A minibinder against a bacterial polymerase nucleotidyl transferase domain

The starting design was a helical, 80-residue minibinder set against a bacterial protein containing a polymerase nucleotidyl transferase domain. Every structure and outcome here came from computational prediction, with nothing measured in an assay.

Target sequence: MSSETRRDEVLAILQQFKDRRGERYGITRIGLFGSVARGDSGPDSDIDVVYETDAPNLFRASHMRQELEEWMGCHVDVIRLRARMNPRLKARIQNEARYVT

Starting binder: SEELKNAQEVAALLQQLSQDPDNEELRKKILKTGEKLKKISNPEIRKIQKKVDKARKKFPWNDDLYFVLLVSYIMKVINQ

Predicted structure:
């Protein structure tokens, strides 16, 4: 499977997740970054997810990460985009992120 | 047990952080208190512990990733 095909498949799953779970998890924006988003991943690469919410909740975020892993079938890292975060990571997300609608 | 007490302490701190998510002093306290949670023999808890360790190596300067995984770890410890 090509890396671009995997990226598109992951984005499609993420779009379905936002459509069906966005209200449950308080998602205002959600996107893919990291190696899968760049198109340089293998089939076992971790999926890096960034999201935004008006009502941050670590326990809700933990449940969201777990369900994303169930939907994706591999390890998912979830990061909330916030104003006071590491600037190198924030810049990386800004450069790489592909958001769903 | 001592493990349960430490897990409950960290859970309380994580709940506080969820209500004040950008509190840097609370983030530091959670990181320090979380160091007490090192030894768990349950295989499912060890699986989450490996994810926590990996996240710390991958994004050492981003505590949010660690805290999200730490919630999963803490809930498994408390419910064992």
């Amino acid at each position: 499977m090509s890396s671009e095909t995997r990226r598109d498949e992951v984005l499609a799953i993420l779009q379905q997740f936002k459509d069906r779970r966005g209200e449950r998890y308080g998602i205002t924006r959600i996107g893919l970054f990291g190696s899968v988003a760049r198109g340089d991943s293998g089939p076992d690469s971790d999926i890096d997810v960034v999201y935004e919410t008006d009502a941050p909740n670590l326990f809700r975020a933990s449940h969201m990460r777990q369900e994303l892993e169930e939907w994706m079938g591999c390890h998912v890292d979830v990061i909330r985009l916030r104003a006071r975060m590491n600037p190198r990571l924030k810049a990386r997300i800004q450069n790489e992120a592909r958001y769903v609608t | 047990s001592e493990e349960l007490k430490n897990a409950q302490e960290v859970a309380a701190l994580l709940q506080q952080l969820s209500q004040d998510p950008d509190n840097e002093e609370l983030r530091k306290k959670i990181l320090k208190t979380g160091e007490k949670l090192k030894k768990i023999s349950n295989p499912e808890i060890r699986k989450i512990q490996k994810k926590v360790d990996k996240a710390r190596k991958k994004f050492p300067w981003n505590d949010d990733l660690y805290f999200v995984l730490l919630v999963s770890y803490i809930m498994k410890v408390i419910n064992q």

The binder's first and fourth helices lay against a target helix carrying L58, F59, S62 and R65. Its third helix faced the target's acidic D46, D48 and D77, and the following loop reached the target's I79 and L89.

The first candidate was S18M/F67Y. Binder S18 had hydrogen-bonded to the backbone of target L58, and binder F67 had packed against the same residue. The variant's predicted grip was looser than before. It could not be placed reliably, so its contacts were unknown. Losing the serine hydroxyl or adding one to the ring could have been responsible.

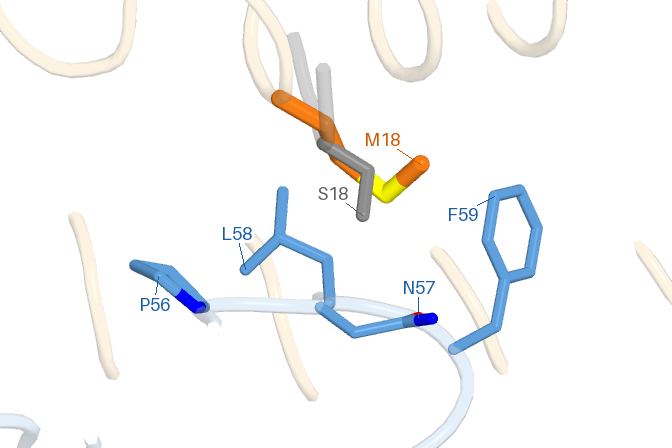
S18M near target P56, N57, L58 and F59, with the old side chain in gray, the new in orange and target residues in blue. These views use one predicted model apiece and draw its polar contacts as dashes; the description keeps to bonds found in a majority of the models.

L14T replaced a first-helix leucine that rested on target F59. It left the design a much weaker binder in the prediction, with no dependable pose. Threonine, short and branched near the backbone, may have lacked the reach to cover the ring.

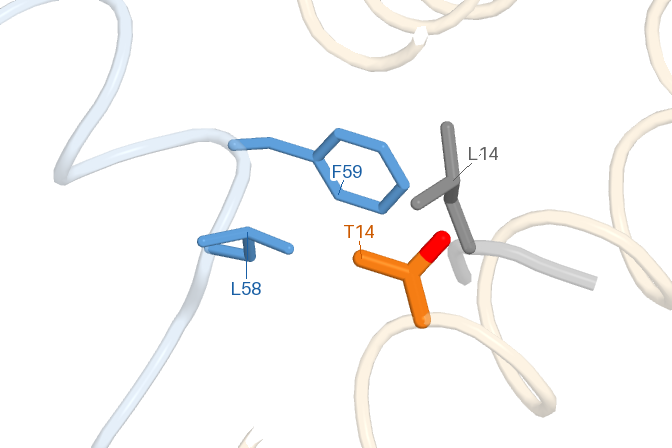
L14T beside target L58 and F59.

L14R altered the same contact with target F59. The change seemed to hurt predicted binding badly, and the binder's position was again uncertain. Arginine had ample reach, but its bulky, positive tip perhaps suited this nonpolar patch poorly.

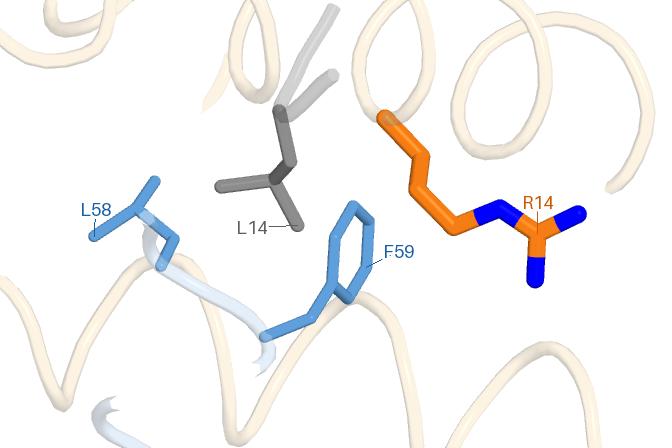
L14R beside target L58 and F59.

S72E changed a fourth-helix serine that hydrogen-bonded to target S62. With it in place, the binder was predicted to outbind the starting design, and it became the current lead. The glutamate formed a salt bridge with target R65 and packed against Q66. Reaching a complementary charge probably outweighed the lost hydrogen bond.

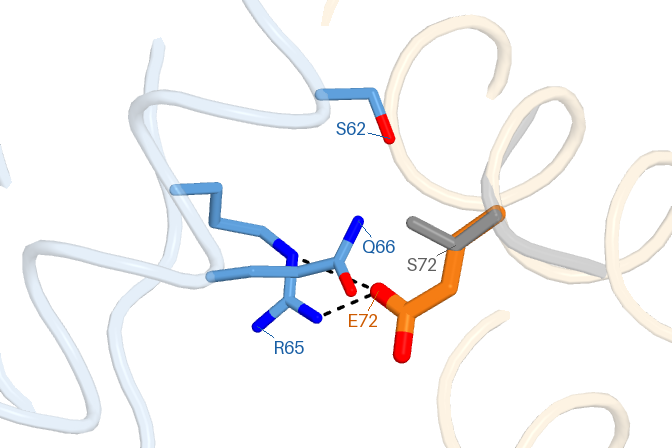
S72E with target S62, R65 and Q66.

A11V enlarged a first-helix alanine that only grazed target F59. Its computed effect was unfavorable. The valine found no lasting partner, and binder L65 lost touch with target I79. The extra bulk may have shifted the binder's own packing.

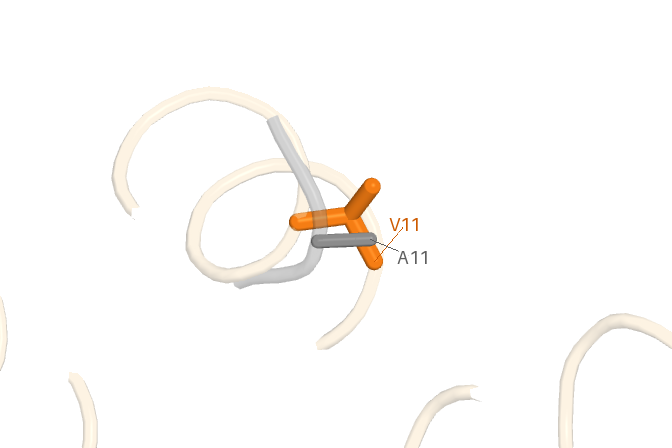
A11V, with no target residue near enough to show.

N62D changed a loop asparagine lying against target I79 and L89. The model indicated improved binding, and this candidate became the current lead. The aspartate kept the L89 contact and paired with target R82, which lost its bridge to binder D22. Binder D64 also gained a hydrogen bond to the backbone of target R80. A negative charge of nearly the same shape as asparagine evidently suited this arginine-rich edge.

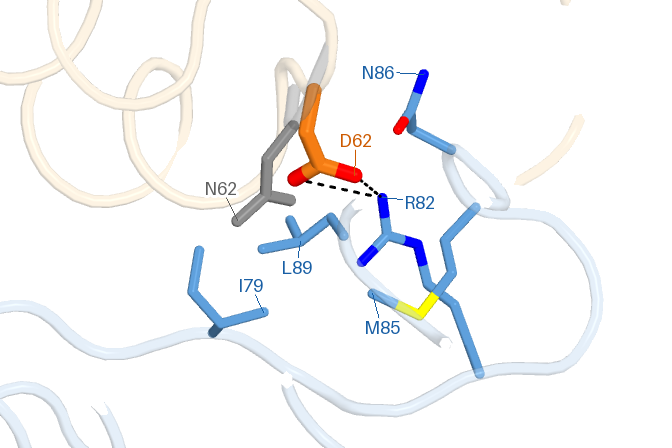
N62D among target I79, R82, M85, N86 and L89.

D64E lengthened the fourth-helix residue that made that backbone bond and leaned on target R82. The predicted grip was essentially no tighter or looser, so the current lead stood. The glutamate bridged to target R80 and R82 and touched L58, but gave up the backbone bond, perhaps an even exchange.

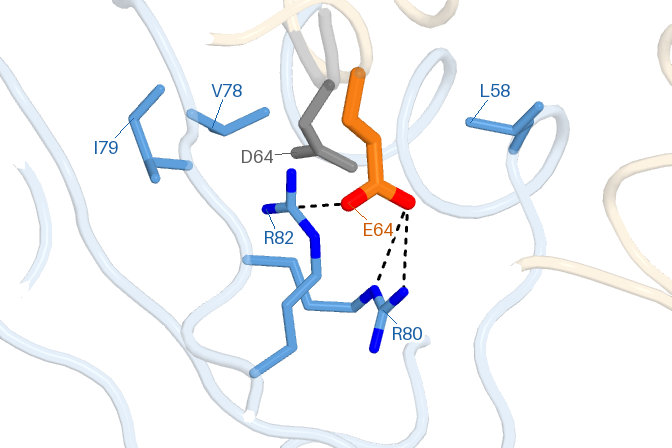
D64E with target L58, V78, I79, R80 and R82.

Q15M/L17M changed first-helix residues that packed on target F59 and L58, respectively. The pair left a weaker predicted binder. Each methionine kept its predecessor's partner, so the contacts did not explain the decline.

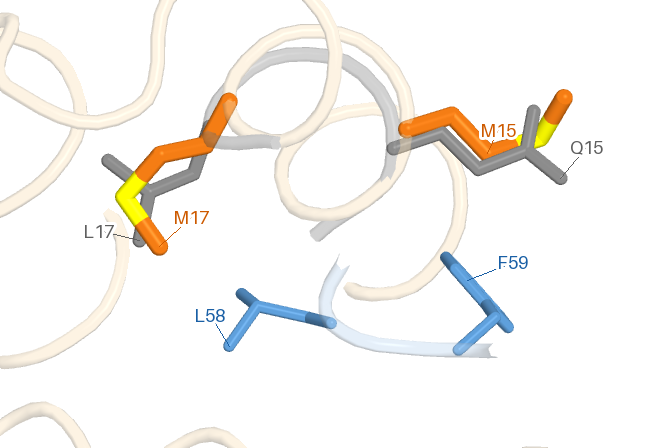
Q15M/L17M beside target L58 and F59.

L14E returned to the leucine on target F59. The change seemed to do almost nothing to predicted binding and was not kept. The glutamate packed on target L58 and F59 and hydrogen-bonded to the L58 backbone, while binder Q15, L17 and S18 lost their contacts. That backbone bond may have offset the losses. Position 14 thus did not strictly need a hydrophobic residue, although threonine and arginine had been tried in an earlier design.

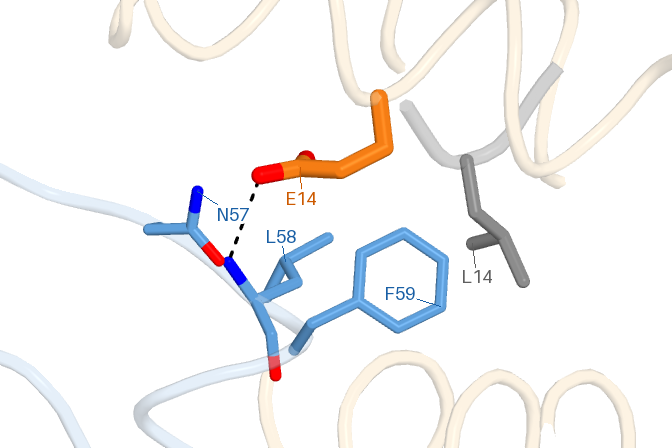
L14E near target N57, L58 and F59.

D22A/L69M altered a loop aspartate then touching target R84 and a fourth-helix leucine resting on target R65. With both in place, the binder was expected to underperform the current lead. The methionine stayed on R65, but the alanine made no sustained contact, and binder W61 left target N86. Removing an acid near the target's arginines may have mattered, though neither mutation was tested alone.

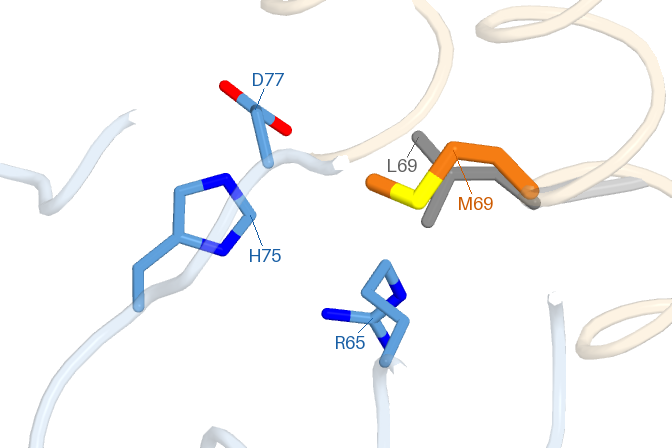
L69M with target R65, H75 and D77.

D62Q/V71I changed the loop aspartate paired with target R82 and a fourth-helix valine seated on target L58, F59 and S62. The combination was computed to be unfavorable. The isoleucine kept the valine's partners, while the glutamine packed on target I79 and L89 without a salt bridge. Binder D64 paired with R82 instead but lost its backbone bond. Either the missing charge or the added bulk could have been the cause.

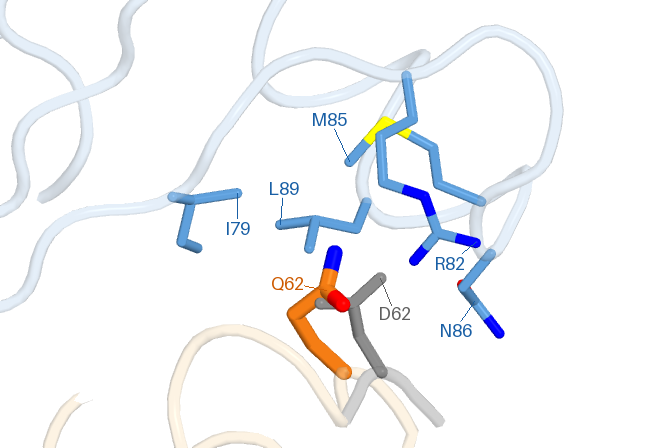
D62Q among target I79, R82, M85, N86 and L89.

I40S/I45V changed a loop residue and a third-helix residue, neither in regular contact with the target. The model reported improved binding, and both mutations entered the current lead. The new side chains also stayed off the interface. Elsewhere, binder D62 and L65 gained contact with target I79, and D64 traded its backbone bond for a salt bridge to target R80. The benefit was presumably indirect and could not be assigned to either mutation.

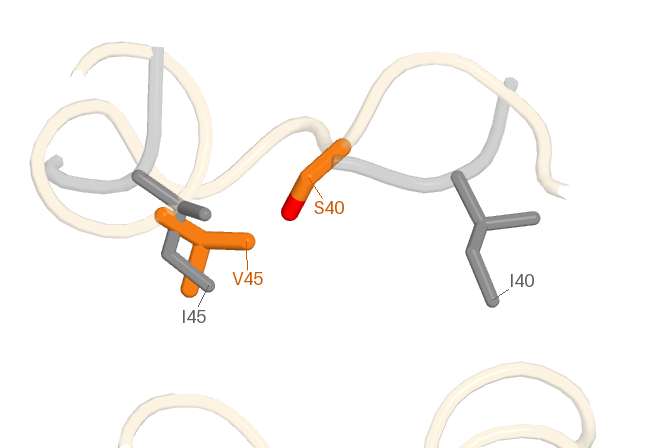
I40S/I45V, with no target residue within drawing distance.

D64E was tried in this new setting, where the aspartate bridged to target R80 and packed on R82. The predicted grip was about as tight as before, and the aspartate was retained. The glutamate again paired with both arginines and touched target L58, while binder D62 left I79. Either acid appeared to serve.

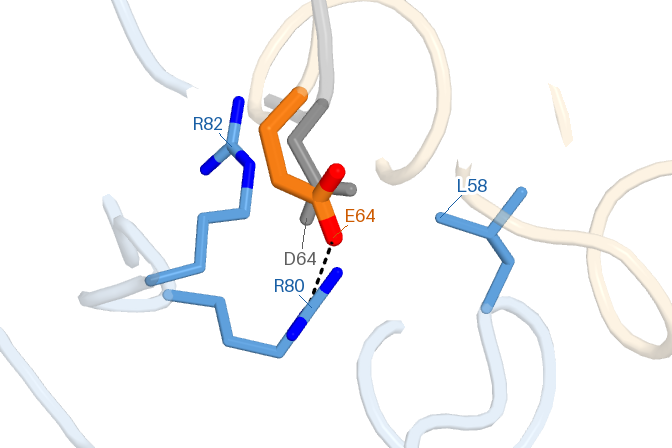
D64E with target L58, R80 and R82.

K58E reversed a third-helix charge that formed salt bridges with target D46, D48 and D77. It left a far weaker predicted binder. The bridges vanished, the glutamate sat near target D46, and binder F59 pulled away from target D77 and I79. Repulsion had most likely replaced attraction and unsettled the neighboring loop.

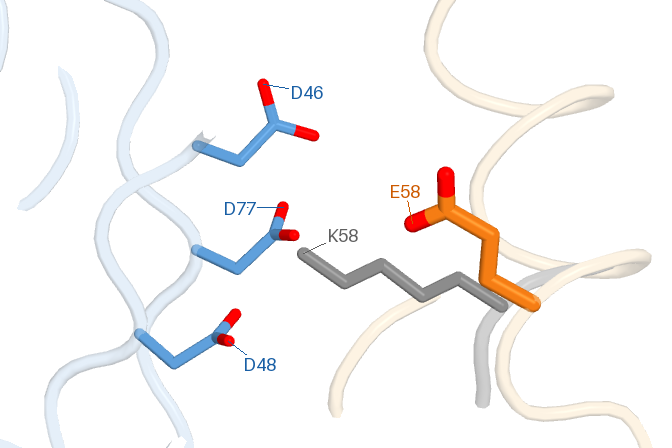
K58E facing target D46, D48 and D77.

V71M lengthened the valine seated on target L58, F59 and S62. The change seemed to hurt greatly in the model. Methionine touched the same residues, but binder L14 lost target F59, and binder V68 lost its backbone hydrogen bond with target S62. The longer side chain probably wedged the helices apart.

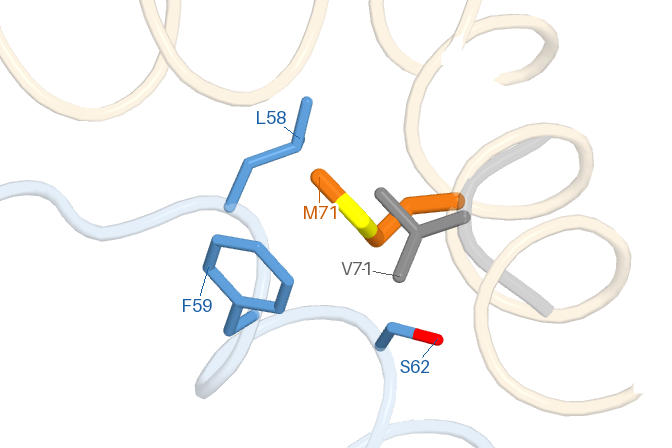
V71M against target L58, F59 and S62.

K51E/L65H changed a third-helix lysine that paired with target E69 near R65, and a fourth-helix leucine packed on target D77 and I79. With these in place, the binder was predicted to fall short of the current lead. The glutamate merely brushed target H75, while the histidine kept the leucine's partners. The lost salt bridge or the more polar ring against I79 might have accounted for it.

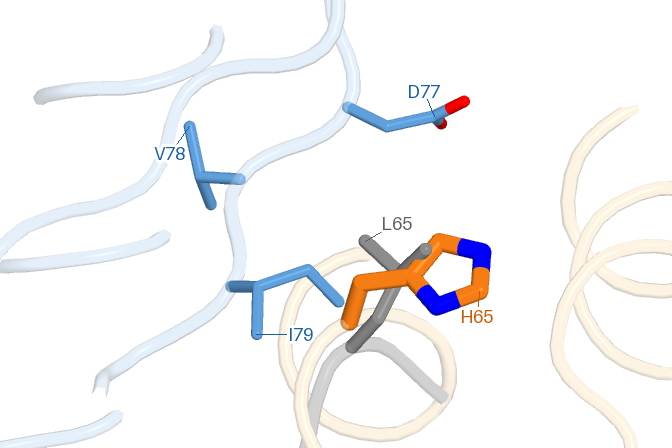
L65H against target D77, V78 and I79.

The best design overall carried I40S/I45V/N62D/S72E. Its modelled interface was confident, and its predicted binding far exceeded that of the starting design.

Final binder: SEELKNAQEVAALLQQLSQDPDNEELRKKILKTGEKLKKSSNPEVRKIQKKVDKARKKFPWDDDLYFVLLVEYIMKVINQ

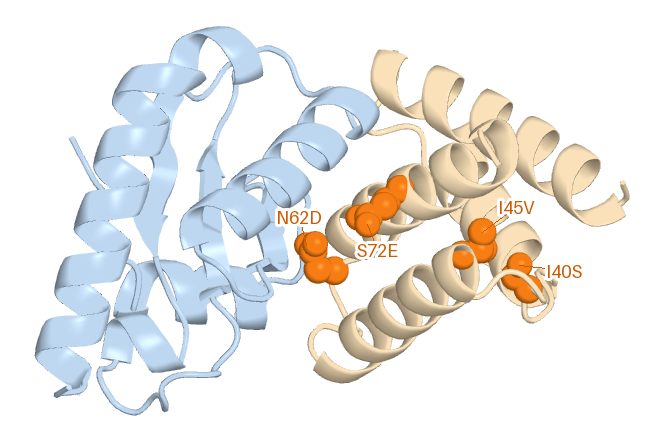
The final complex, with the target in pale blue, the binder in pale orange and the mutated side chains as orange spheres.

The predictions favored a binder that fitted closely around target L58 and F59, with compact valine at binder position 71 and leucine at 14, where glutamate was also tolerated. Binder F59 and L65 supplied nonpolar cover for target I79, though the phenylalanine was never varied. Around these contacts, the models preferred matched charges: lysine at 58 for the target's aspartate cluster, glutamate at 72 for target R65, aspartate at 62 for target R82, and either acid at 64 for target R80. They most strongly disfavored glutamate at 58, methionine at 71, and threonine or arginine at 14.